# Substitutions in a minibinder against a Brassica protein

The target was the reverse transcriptase zinc-binding domain-containing protein from Brassica.

Target sequence: MVKWNQGIDGGCAFCKQQLETRDHLFFRCTYSSSLWTRLMCQLMGTHYTEEWSNLILFMSQSPLSRTQMFLARYVFQTTLYMIWRERNARKHGEKPRPQETLFRVIDRQIKNRTSTIKTQDKNLENAFQAWIVSVGT

Starting binder sequence: MTEEEKLDKEIEEKLKAVMELWEEVDEKFEKADDDDDDDDDEIIDELQKEILEALDKALSILE

Here is the predicted structure of the unmutated complex.
């Protein structure tokens, strides 16, 4: 049985079976895809996508409500940063953190951010509540 | 530091900078709330789109 070789040149730090490309890392890789689904499936609804170009189009077209688009964009950029940081840490020999750890860190970051929004600001009101509903916490 | 390590750090700093721009969006949102809601919505949407463009540019280095 031939197994996909670990440590191929340019291999993804998470799955180690595909080349590291933008489209793979965000969000076709099993690691990033499972994280992305947990964060965004309910919020994006029928717009959910793991394809980078479709995702950029979604973020630009703003097809959801103002509060939902605020959340989507903030979660998106937070997730990109956290995945890239974890990728760099793994390349430098640090202990890999499982997807569950990144989810918890991102969820905490979103809750911290949305809890500081003033409740009388009708442009972003209920962002914290919308997040709680979308991830079921 | 190798050229690859420098690129990895550069991308990380660009992504962090995009996140820090989010605080600026939030601050401008609060100040823009002095005016009509329709005007505030457009300002926030445009700034958010600018952040998305900066993010896409930062990640294009992976190409």

All structures and effects of sequence changes were inferred from computational predictions, and none was measured.

## F29H and L59Y

Should F29H and L59Y be adopted, the prediction ran, the target would be held far more weakly. In the starting baseline, binder F29 lay against target R66 and L124, and binder L59 against the hydrophobic target residues F26, W52 and L80. The new design could not be placed reliably, but both substitutions added polarity where nonpolar packing may have mattered.

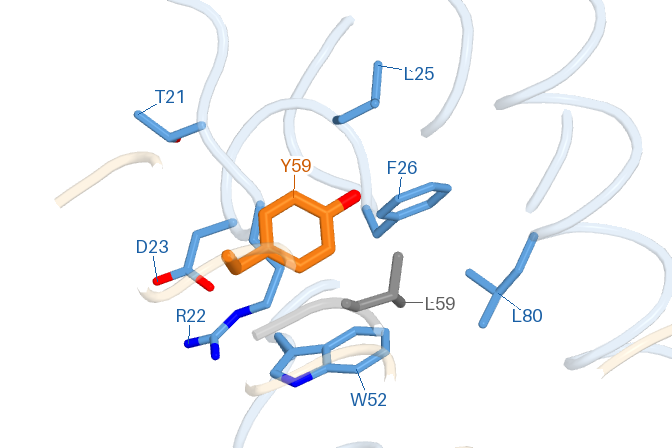
L59Y laid onto the earlier pose, with the old side chain gray, the new one orange, and target residues including F26, W52 and L80 blue. Here and below, any dashes link polar atoms that lie close in one sampled model; only those that persist from model to model count as bonds in the text.

## L15Y and D40S

With L15Y and D40S, the modelled binder held the target far less firmly. Binder L15 had nestled against target L80, Y81 and W84, whereas binder D40 had no lasting partner. No dependable pose emerged, though crowding by the larger tyrosine was a plausible cause.

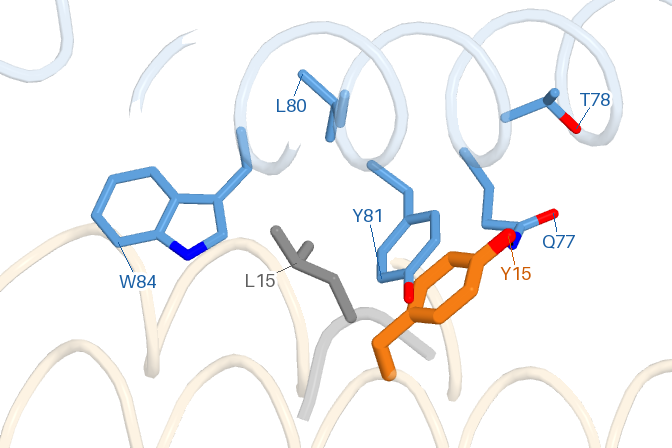
L15Y beside target L80, Y81 and W84.

## F29K and Q48D

F29K and Q48D seemed to leave predicted affinity lower. They removed the binder's ring beside target R66 and shortened the side chain that had hydrogen-bonded to target R73. Aspartate can pair with arginine, but the new arrangement was too uncertain to show whether it did.

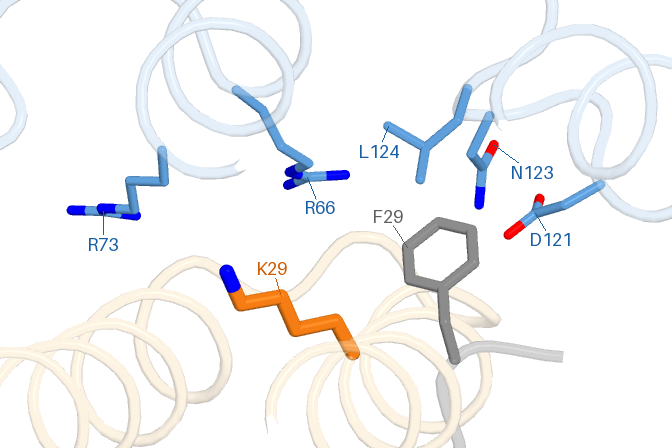
F29K near target R66 and L124.

## E4W and I11M

E4W and I11M: a worse binder, by prediction. Tryptophan gave up the salt bridge from binder E4 to target K91 and found no stable replacement, while methionine kept position 11 against target W84. Binder D8 also lost its bridge to K91, suggesting that charge pairing there was useful.

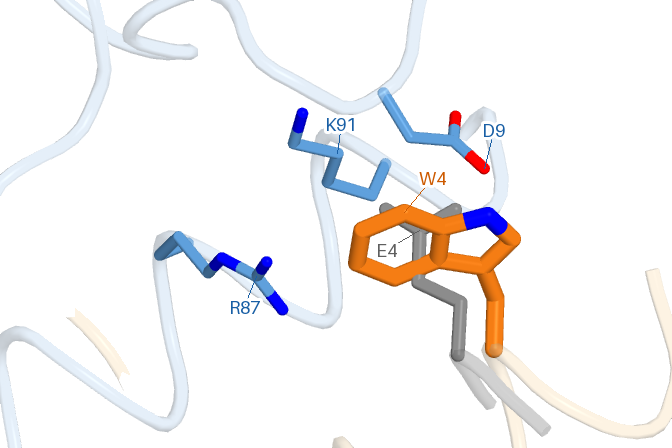
E4W near target R87 and K91.

## V18A and E30K

In the event of V18A and E30K, affinity was expected to stay roughly put, so the baseline stood. Alanine only grazed target Q77, which valine had rested against, but binder W22 gained a hydrogen bond to it, perhaps compensating. Binder E30 had little contact to lose.

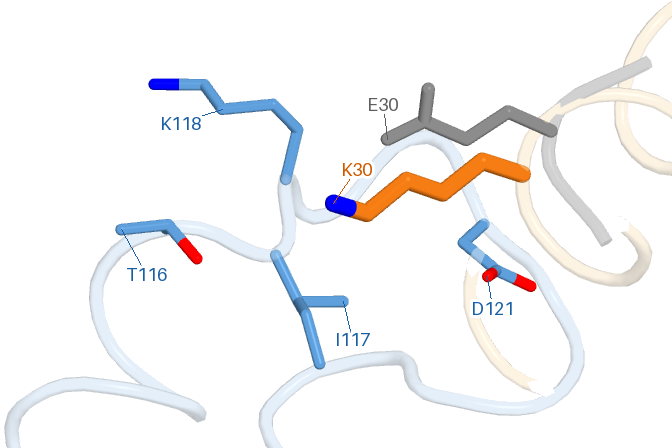
E30K near target K118 and D121.

## E30V and D41E

Were E30V and D41E adopted, the target would be held about equally tightly, according to the prediction. The longer binder E41 reached target R66 to form a salt bridge, while binder V30 merely brushed target Q120. Packing lost elsewhere may have offset the bridge. Neither substitution was kept.

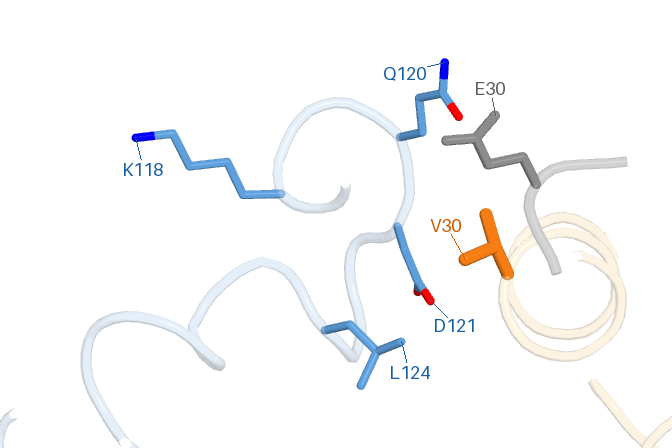
E30V near target K118, Q120 and D121.

## E12Q and L52R

With E12Q and L52R, the binder's computed grip was far weaker. Binder E12 had touched target W84 and R85 and hydrogen-bonded to N88, while binder L52 had met target M59. Removing a negative charge near arginine or adding a positive one beside methionine could each have hurt, but no trustworthy pose was available to check.

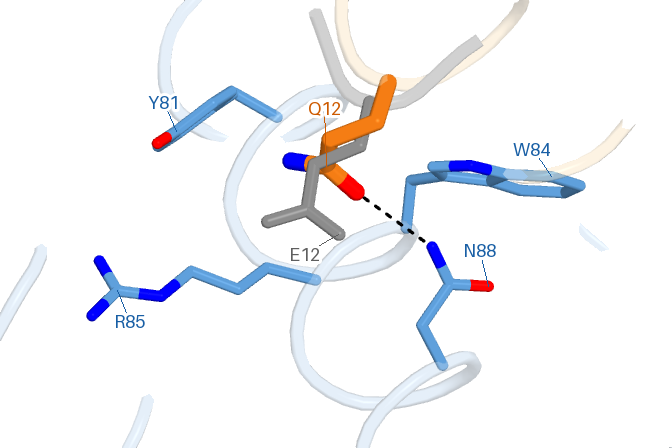
E12Q beside target W84, R85 and N88.

## D26S and D34K

D26S and D34K appeared to leave predicted affinity higher, and this design became the baseline. Serine traded binder D26's salt bridge with target R113 for a hydrogen bond and settled against target F70. Binder E23 took over the bridge. A small neutral residue may have suited the aromatic neighbour better. Binder K34 made no persistent contact, although its effect was not isolated.

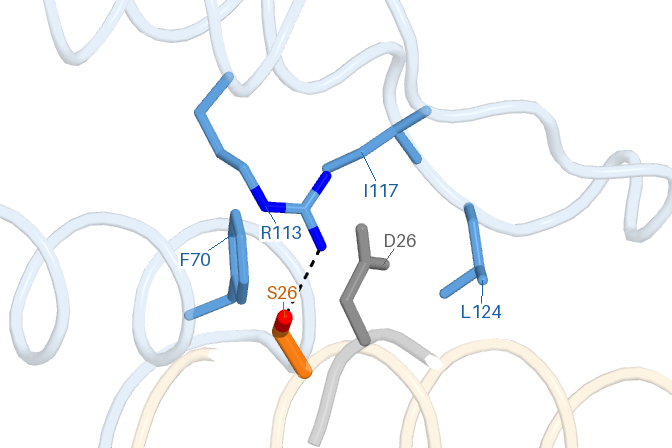
D26S beside target F70 and R113.

## F29D and L62Q

Given F29D and L62Q, affinity was expected to fall sharply. Binder F29 had leaned on target R66, and binder L62 on target R22 and W84. Both hydrophobic side chains became polar, which probably cost packing, though the resulting complex was too uncertain to inspect.

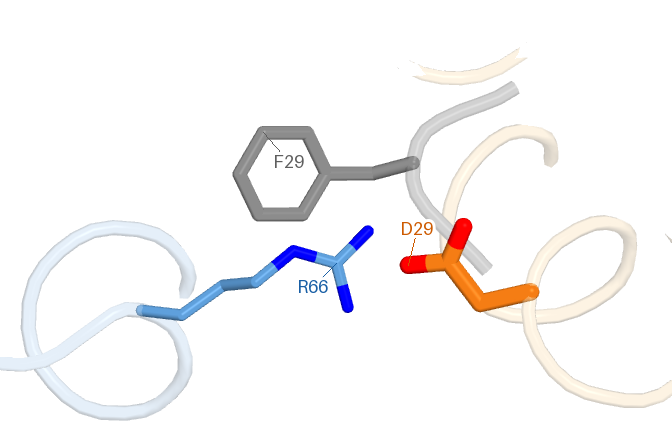
F29D laid onto the earlier pose, beside target R66.

## D8T and L55W

Should D8T and L55W be adopted, the modelled hold would be far weaker. Binder D8 had paired with target R87 and made backbone hydrogen bonds with target W84 and N88. Binder L55 had fitted against target F76 and L80. Without a reliable new pose, both lost charge and added bulk remained possible causes.

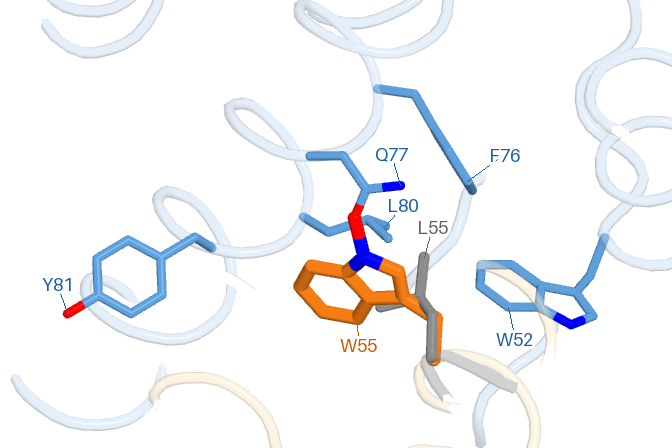
L55W among target W52, F76 and L80.

## E23Y and L62E

With E23Y and L62E, the binder was predicted to hold the target less firmly. Tyrosine still touched target R113 but could not preserve the salt bridge. Binder position 62 left target R22 and W84 for M1, so glutamate apparently could not stand in for leucine, even near an arginine.

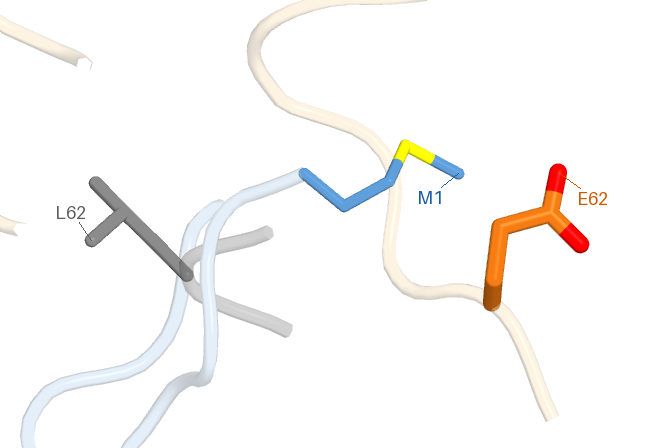
L62E beside target M1, with the old binder laid onto the new pose.

## K16I and M19Y

K16I and M19Y seemed to leave computed affinity lower. Isoleucine maintained position 16's contact with target Y81, but binder Y19 lost that partner while retaining target Q77. A rigid ring may have fitted this surface less well than flexible methionine.

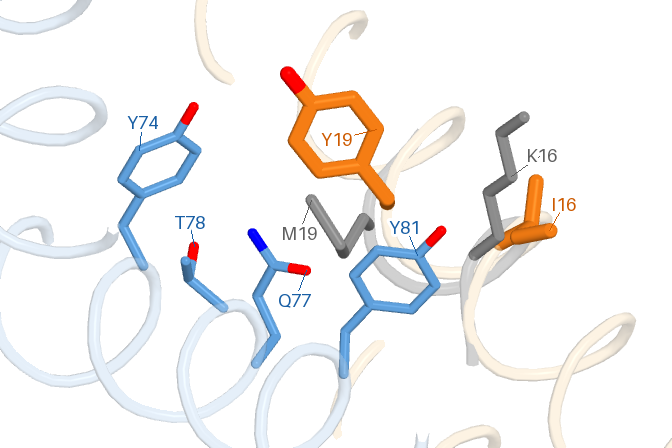
M19Y and K16I near target Q77 and Y81.

## M19L and L52V

M19L and L52V: a better predicted binder, and the new baseline. Binder L19 kept target Q77 and Y81 and added T78. Binder V52 kept target M59 and exchanged S60 for R73. Binder D45 also gained a hydrogen bond to target S62 and a salt bridge to R73. The compact branched side chains may together have let the helices seat more snugly.

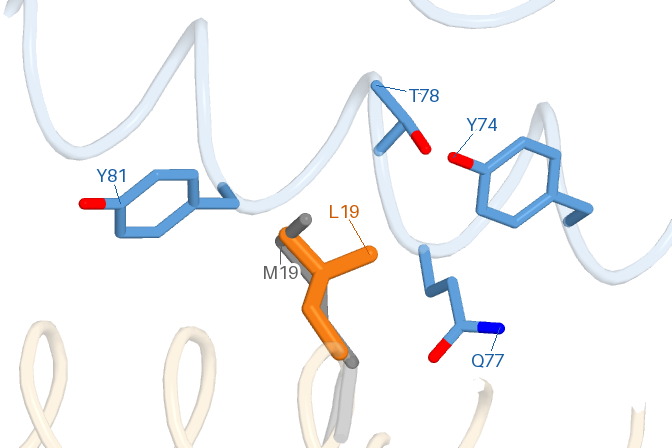
M19L beside target Q77, T78 and Y81.

## D33E and L59Y

In the event of D33E and L59Y, affinity was expected to drop steeply. Locally, both looked attractive: binder E33 formed a salt bridge with target R66, and binder Y59 added target W84 and a hydrogen bond to the L80 backbone. However, binder D8, E12 and K16 all lost contacts, suggesting that accommodating tyrosine disturbed the other helix.

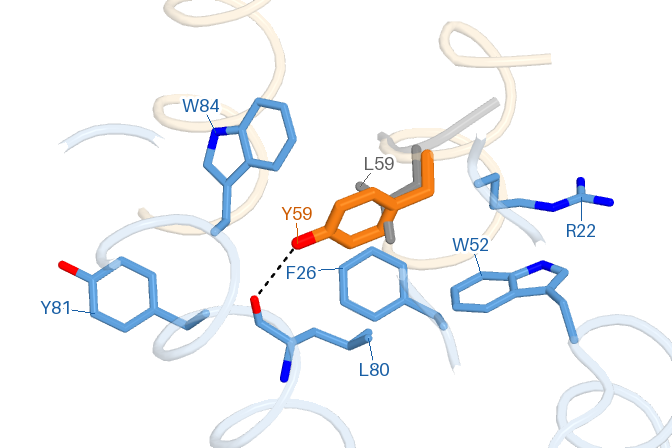
L59Y among target F26, W52, L80 and W84.

## E30S and Q48K

Were E30S and Q48K adopted, the predicted hold would be far weaker. Lysine replaced binder Q48's hydrogen bond to target R73 with a neighbouring positive charge, and binder D45 lost its links to target R73 and S62. Repulsion was a likely contributor, though binder S30 also loosened the contact with target I117.

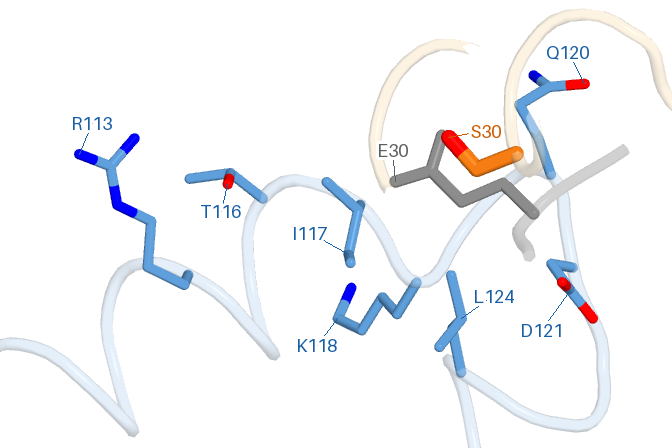
E30S near target I117, Q120 and D121.

## D41K and E63N

With D41K and E63N, the modelled binder held the target more firmly, and both entered the baseline. Salt bridges to target R66 and R22 disappeared, yet packing against both remained. Binder N63 gained a hydrogen bond to the R22 backbone, and binder L19 reached target Y74. These contacts did not fully explain why the trade paid off.

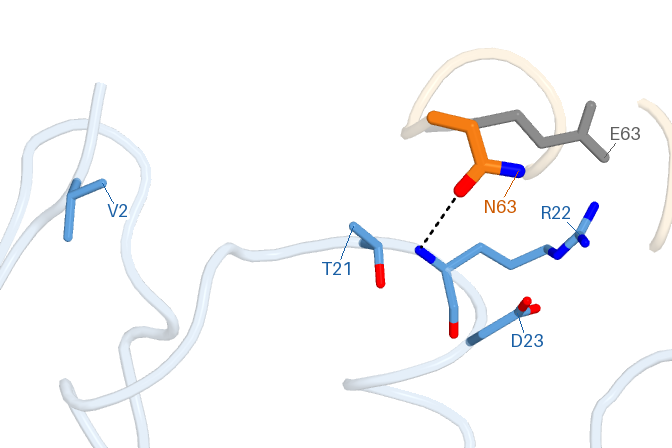
E63N beside target R22 and D23.

## E30S and L59Y

E30S and L59Y appeared to leave predicted affinity far lower. Both positions kept their partners, but binder D45 and K49 lost hydrogen bonds to target S62 and the S60 backbone, respectively. Tyrosine may again have shifted the binder, although the contacts accounted poorly for so large a loss.

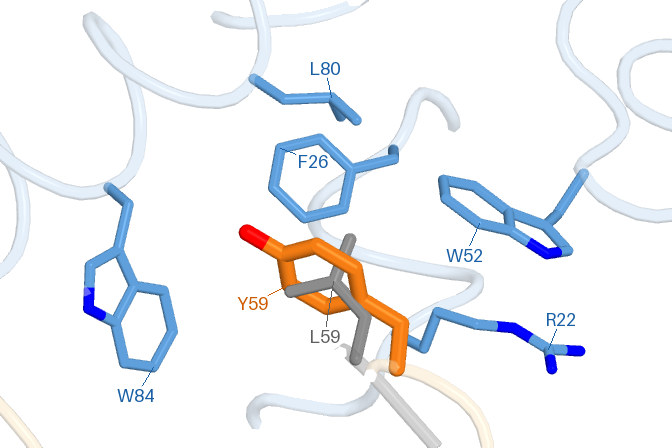
L59Y among target R22, F26, W52 and L80.

## The final design

The best design carried M19L, D26S, D34K, D41K, L52V and E63N. It was predicted to bind far better than the start, with a confidently modelled interface.

Final binder sequence: MTEEEKLDKEIEEKLKAVLELWEEVSEKFEKADKDDDDDDKEIIDELQKEIVEALDKALSILN

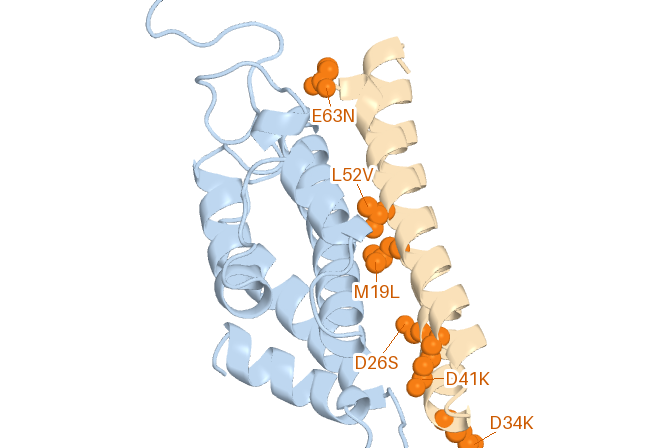
The final complex, with the target pale blue, the binder pale orange, and side chains that differ from the start as orange spheres.

## What this target wants from a binder

Because substitutions came in pairs, preferences at single positions remained inferences. The predictions favored moderately sized hydrophobic side chains at the binder's core contacts: L15 and L19 against target Y81, V52 against target M59, L55 and L59 around target L80, and L62 against target W84. The best design also retained aromatic W22 and F29 beside target F70.

Around that core, the predictions favored acidic binder residues facing target positive charges: E4 and D8 at K91 and R87, E23 at R113, and D45 at R73. Neutral polar side chains suited binder positions 26, 48 and 63, and not every available salt bridge was worth keeping.

They disfavored designs with large aromatic residues at binder positions 4, 15, 19, 23, 55 or 59, polar or charged replacements at 29, 52 or 62, either charge at 48, or loss of the acids at 8 and 12.